Q: A phenylalanine on one of the target's helices stands out at this site, with a leucine and an isoleucine close by. The target is a STAS/SEC14 domain-containing protein, and the binder is a nanobody.

Target: MYTKTKLSFCTLLISGNILIAEIDEGVTLNKALSDAIIYFASLAFKGMPFVYITNRIHSYSVDTIVYKDVSQVKTLQGFAVVSQTQSGRNAEIERLFLNKPFEIFTDIEEAKTWALKLIKENSNHKL

Starting binder: DVQLVESGGGLVQPGGSLRLSCAASGRTFSIFAMGWFRQAPGKEREFIGAISWSGGNTYYALSEKGRFTISRDNSKNTLYLQMNSLRPEDTAVYYCAALVRVSSDGYDYSPYWGQGTLVTVSS

Predicted starting complex, target first:
């Protein structure tokens, strides 16, 4: 149930109001690459609320300055990390960079369930 | 590219308090989350805690809960570690770090490190 788009540095999957990113091995996710994902989201969701899930199936790095811009995306309702290997300590540190609801999961289906809950809750507030 | 210099270390008695400072220069201090780490003799470097770029949120390692407080003053480009109720096992070199890059597999920060400041807790 995905719309799939391949960029030069990642694969993006859309299911409803959920954006799933799978960043390629060895990428450094810097401001330019983060802006490309933000722009893609703006086109795909057309101002509607969405949740971002990063499915970490590859090793990559993130320049932490990107999280400031991500936190300013008004339609972004939540940010989830799916990783089978990521330690809880690193999760807590990444939380410090974001001003959005943030959770870590080992199972992509749990992350999707969490995302749907956030989208439903925020749709009610728009009314 | 930030330069970090820790200060405020020294000899303190058990139960005492000490405030460490980390002076930053170079790139804008206020764009980074900052962390404190320590390394006791013969041990690996240990994470103490971190503070968000704005100072609005903090995270502490479970083992030192309630004794240490991290703060920052972005107008002075300075990070602080207030340590209370010090114990001999807190003896270590203390390092501040700018957390400029994180790894998706959870093992790496690519911090800019300071040179460290020694804290000795002894009777």
């Amino acid at each position: 149930m995905y719309t799939k788009t391949k960029l030069s540095f990642c694969t993006l999957l859309i299911s409803g109001n959920i954006l799933i990113a799978e960043i390629d091995e060895g990428v450094t996710l810097n401001k330019a690459l983060s802006d490309a994902i933000i722009y893609f989201a703006s086109l795909a969701f057309k101002g509607m609320p969405f949740v971002y899930i990063t499915n970490r199936i590859h090793s990559y790095s993130v320049d932490t300055i990107v999280y400031k811009d991500v936190s300013q995306v008004k339609t972004l309702q939540g940010f989830a990390v799916v990783s089978q290997t990521q330690s809880g300590r690193n999760a807590e540190i990444e939380r410090l960079f974001l001003n959005k609801p943030f959770e870590i999961f080992t199972d992509i289906e749990e992350a999707k369930t969490w995302a749907l809950k956030l989208i439903k809750e925020n749709s009610n507030h728009k009314l | 590219d930030v330069q970090l210099v820790e200060s405020g270390g020294g000899l303190v008695q058990p139960g005492g308090s000490l405030r460490l400072s980390c002076a930053a220069s170079g790139r804008t201090f206020s764009i980074f989350a900052m962390g404190w780490f320590r390394q006791a003799p013969g041990k690996e470097r240990e994470f103490i805690g971190a503070i968000s770029w704005s100072g609005g949120n903090t995270y502490y390692a479970l083992s030192e809960k309630g004794r240490f407080t991290i703060s920052r003053d972005n107008s002075k480009n300075t990070l602080y570690l207030q340590m209370n109720s010090l114990r001999p096992e807190d003896t270590a070199v203390y390092y501040c770090a700018a957390l400029v890059r994180v790894s998706s597999d959870g093992y790496d920060y690519s911090p800019y490190w300071g040179q460290g400041t020694l804290v000795t807790v002894s009777s």

How should I read the results?

A: Every structure, and every gain, loss or unchanged result, is a computed estimate rather than a measurement. Each mutant is made from the running best and compared with it. Numbering is sequential along each chain, not by an antibody scheme.

Q: What does S103L+Y107H do?

A: In CDR3, Ser103 grazes target Tyr60, Ser61 and Asn90, and Tyr107 grazes Asn90. The predicted effect is neutral, so the starting design stays. Leu103 rests against target Ser61 while His107 remains peripheral, probably too little change to matter.

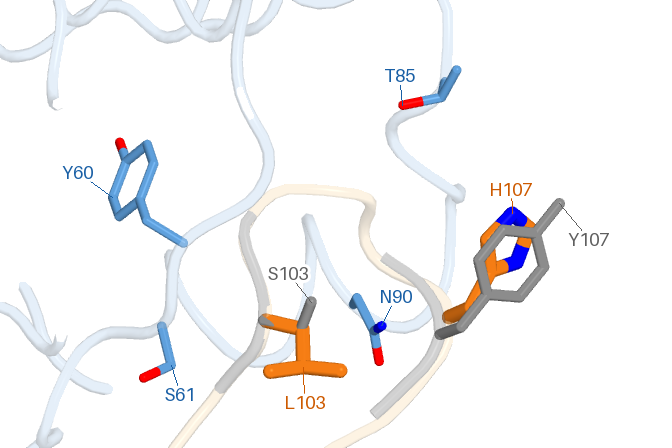
S103L+Y107H near target Tyr60, Ser61 and Asn90, with old side chains gray, new ones orange and target residues blue. Throughout, dashed lines are the polar contacts of just the one model drawn; the text goes by what most predictions agree on, which may be fewer bonds.

Q: And S104T+G106I?

A: Ser104 lies against target Arg56 and Tyr60 and hydrogen-bonds to the His58 and Tyr60 backbones. Gly106's backbone bonds to target Asn90. Again the predicted effect is neutral, and neither mutation is kept. Thr104 retains the Tyr60 bonds and exchanges target His58 for Ser87, while binder Ser103 takes over bonding to Asn90. Gains and losses seem to cancel.

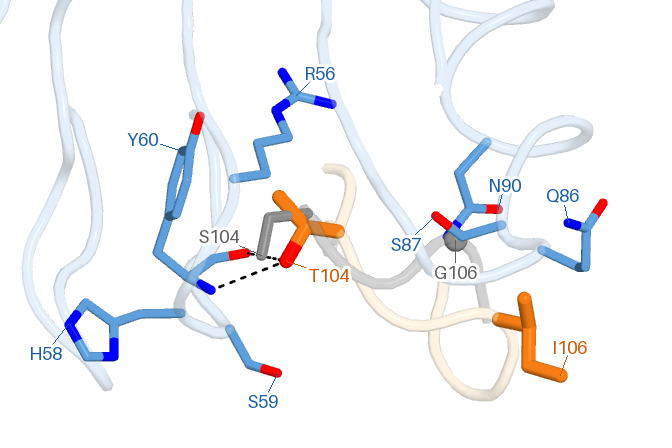
S104T+G106I near target Arg56, Tyr60, Ser87 and Asn90.

Q: What about I51W+G106N?

A: Ile51 in CDR2 only brushes target Leu96, and Gly106 bonds to target Asn90. The predicted effect is strongly negative, and no reliable arrangement of the complex emerges. Tryptophan may crowd the nanobody's fold, but no contacts are available to show the cause.

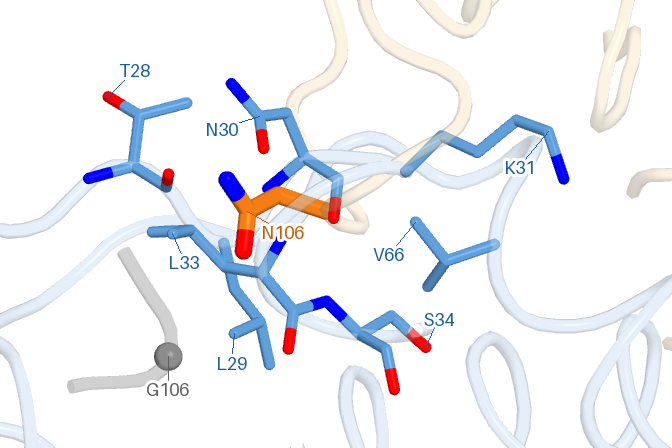
G106N overlaid on the earlier pose, with target Thr28, Asn30 and Lys31.

Q: How does Y59Q+R101E fare?

A: Tyr59 in CDR2 meets target Glu92 and Leu96. Arg101 in CDR3 touches target Thr28 and Ser61 and forms a salt bridge with Asp63. This mutant has a negative predicted effect. Gln59 keeps only Leu96, and Glu101 only Ser61. Losing the ring or placing an acid near Asp63 could be responsible.

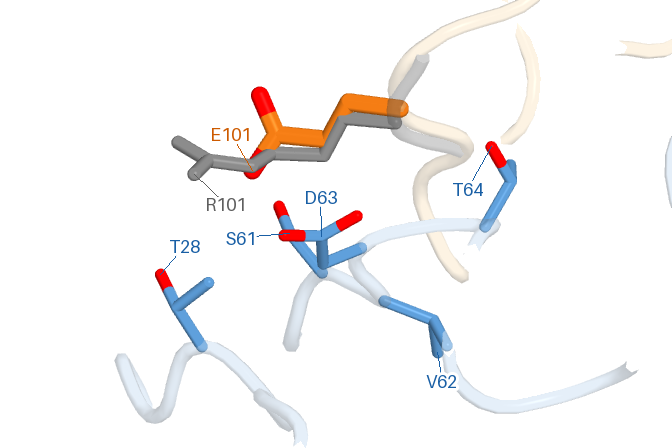
R101E near target Thr28, Ser61 and Asp63.

Q: And T58S+R101P?

A: Thr58 in CDR2 skims target Leu96, and Arg101 has its salt bridge. The predicted effect is strongly negative, with no dependable pose. Proline removes the charge and constrains the backbone, making it the likelier cause.

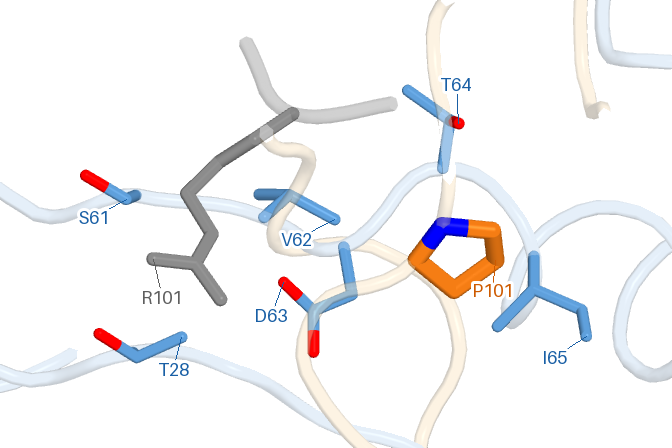
R101P overlaid on the earlier pose, with target Ser61, Asp63 and Thr64.

Q: What happens with V102E+D105E?

A: In CDR3, Val102 pairs backbones with target Val62 and sits against Glu94, while Asp105 hydrogen-bonds to target Ser59. A large negative effect is predicted, and the binder's placement is uncertain. Glu102 would plausibly be repelled by target Glu94.

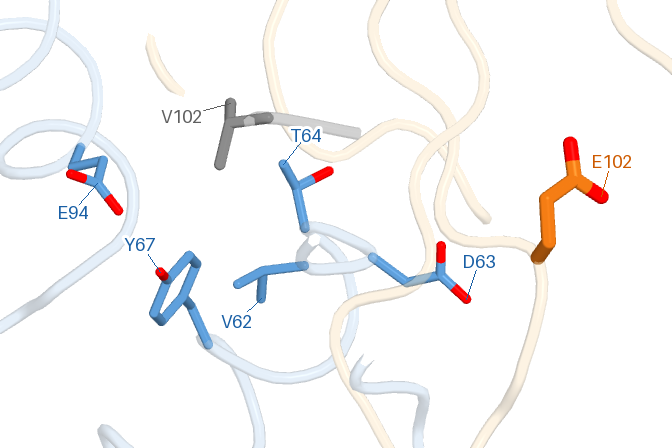
V102E overlaid on the earlier pose, with target Val62, Tyr67 and Glu94.

Q: And A33L+S104L?

A: Ala33 in CDR1 touches that helical phenylalanine, target Phe97, and Ser104 bonds to the target's backbone. The predicted effect is negative, without a trustworthy pose. Leucine may be too bulky at either position, and it lacks Ser104's hydroxyl.

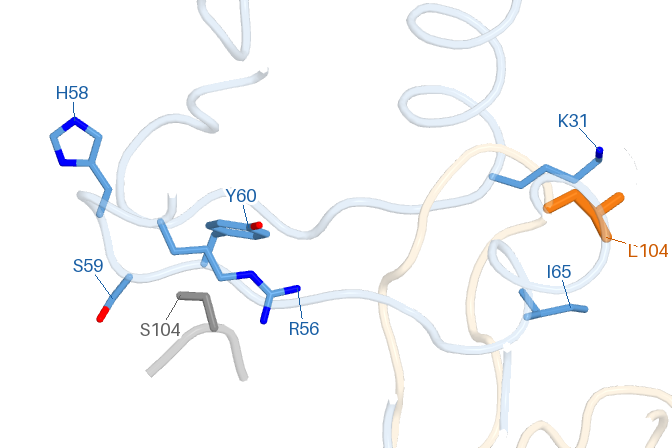
S104L overlaid on the earlier pose, with target Arg56, His58 and Tyr60.

Q: What of R101P+V102L?

A: Arg101 pairs with target Asp63, and Val102 with the target's Val62 backbone. The predicted effect is strongly negative, and the pose is unresolved. Both proline mutants fare alike, which suggests proline is the problem without isolating it.

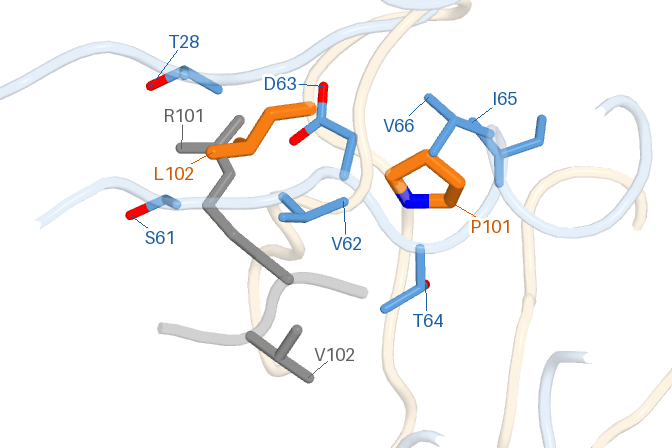
R101P+V102L overlaid on the earlier pose, with target Val62, Asp63 and Thr64.

Q: And V102L+Y109F?

A: Val102 touches target Val62 and Glu94, while Tyr109 in CDR3 hardly reaches target Ile93. The predicted effect is positive, making this the running best. Leu102 keeps the backbone bond and meets target Thr64 and Phe97, and Phe109 settles against Ile93. Added nonpolar contact probably suits this patch, though either mutation could supply the gain.

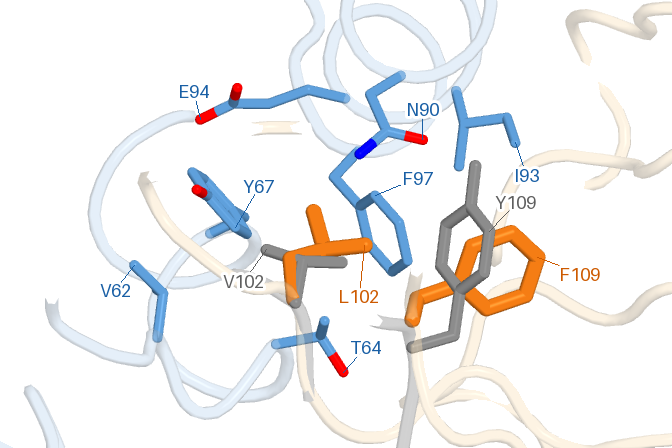
V102L+Y109F near target Thr64, Ile93 and Phe97.

Q: What does A33S+D105L do?

A: Ala33 contacts target Phe97, and Asp105 now only grazes target Ser59. Here the predicted effect is negative. Ser33 still meets Phe97, while Leu105 touches Ser59 and bonds through its backbone to target Thr85. These contacts do not explain the decline.

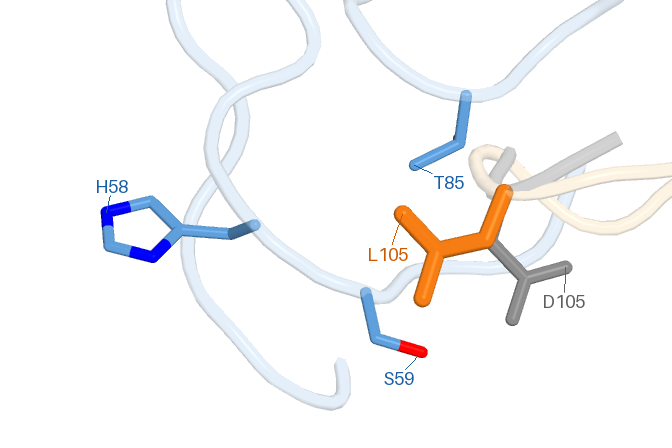
D105L near target His58, Ser59 and Thr85.

Q: How about S103F+G106N?

A: Ser103 brushes target Tyr60, and Gly106's backbone now bonds to target Ser87. A positive effect is predicted, so both mutations join the running best. Phe103 leans on target Ser61, and Asn106 skims target Thr85. Binder Trp53 gains a hydrogen bond to target Phe97's backbone, and Arg101 gains one to Ser61. The benefit may come from the wider interface resettling.

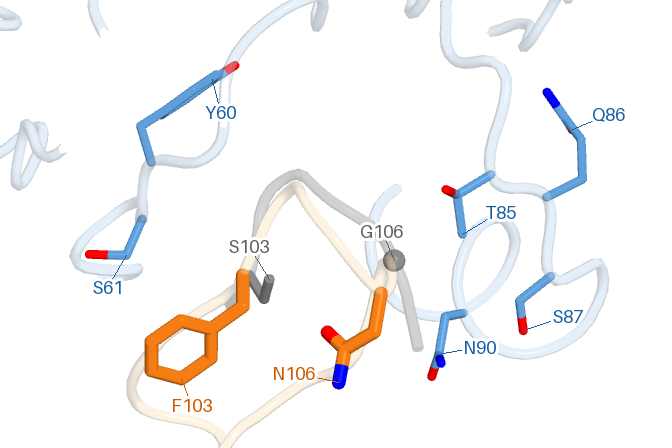
S103F+G106N near target Ser61, Thr85 and Ser87.

Q: And F32L+I51L?

A: Phe32 in CDR1 rests on target Ile65, and Ile51 grazes target Leu96. The predicted effect is strongly negative. Leu32 reaches both Ile65 and Phe97, but binder Ile31 loses Ile65, and Trp53 loses target Lys68 and its Phe97 bond. The original side chains may hold these neighbors in place.

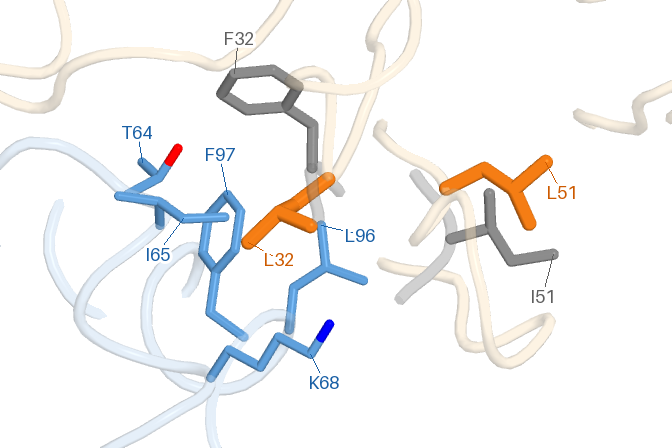
F32L+I51L near target Ile65, Lys68, Leu96 and Phe97.

Q: What about S52I+W53Q?

A: In CDR2, Ser52 touches target Leu96, while Trp53 spans target Lys68 and Phe97. Their replacement has a large negative predicted effect. Ile52 contacts Leu96 and Phe97, but Gln53 finds no steady partner, and binder Phe32 loses target Ile65. Glutamine probably cannot replace the broad tryptophan ring, though isoleucine's bulk may also contribute.

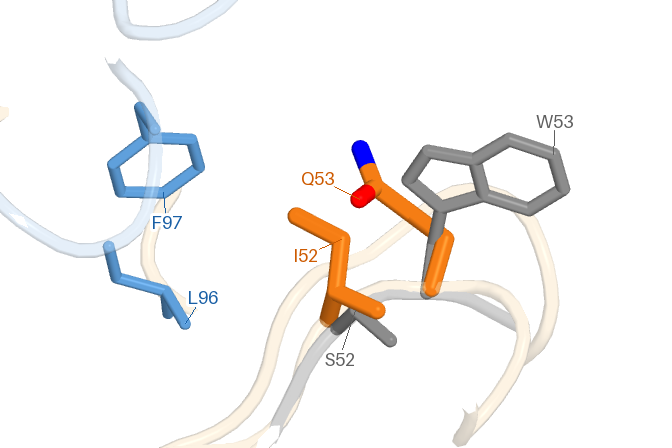
S52I+W53Q near target Leu96 and Phe97, with the old binder overlaid on the new pose.

Q: And R101G+F109I?

A: Arg101 engages target Ser61 and Val62, and Phe109 nestles among target Thr64, Asn90, Ile93, Glu94 and Phe97. The predicted effect is strongly negative. Gly101 makes only glancing contact, Ile109 keeps just Ile93, and binder Tyr107 and Asp108 lose hydrogen bonds. Smaller side chains likely leave gaps and loosen CDR3.

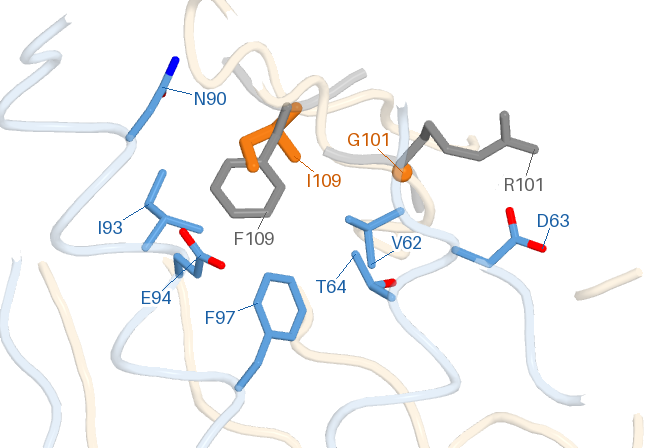
R101G+F109I near target Val62, Thr64, Ile93 and Phe97.

Q: How does V100T+L102Q fare?

A: In CDR3, Val100 and Leu102 pair backbones with target Thr64 and Val62, respectively. The predicted effect is large and negative, with no convincing pose. Polar side chains may be costly to bury here, even though their backbones could make the same bonds.

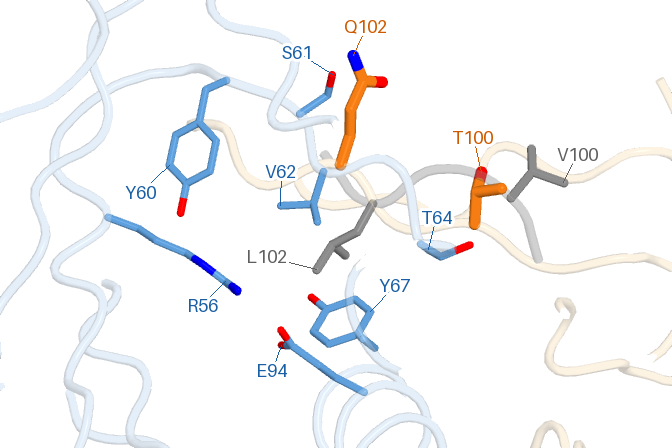
V100T+L102Q overlaid on the earlier pose, with target Val62, Thr64 and Glu94.

Q: Which design is best overall?

A: The one carrying V102L+S103F+G106N+Y109F. It is predicted to be far better than the start, with moderate confidence in its interface.

Final binder: DVQLVESGGGLVQPGGSLRLSCAASGRTFSIFAMGWFRQAPGKEREFIGAISWSGGNTYYALSEKGRFTISRDNSKNTLYLQMNSLRPEDTAVYYCAALVRLFSDNYDFSPYWGQGTLVTVSS

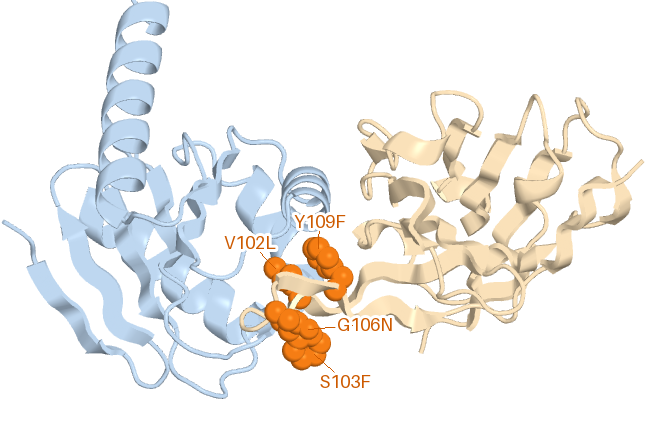
The final complex, with the target pale blue, the binder pale orange and the mutated side chains as orange spheres.

Q: What does this target want from a binder?

A: The predictions favor a CDR3 whose backbone at positions 100, 102 and 104 pairs with target Thr64, Val62 and Tyr60. Along it, they favor nonpolar Val100 and Leu102, arginine at 101, and a small hydroxyl side chain at 104. Arg101's salt bridge appears dispensable, since the best design lacks it.

Aromatic rings cover much of the remaining site: binder Phe109 on target Ile93 and Phe97, Trp53 on Lys68 and Phe97, Phe32 on Ile65, Tyr59 on Leu96, Phe103 on Ser61, and Tyr107 around Asn90. Binder Ala33 seems best left small and nonpolar.

The predictions disfavor proline, glycine or glutamate at binder position 101, polar residues at 100 and 102, and losing the rings at 32, 53, 59 and 109. Because the mutations come in pairs, each single-position preference remains an inference.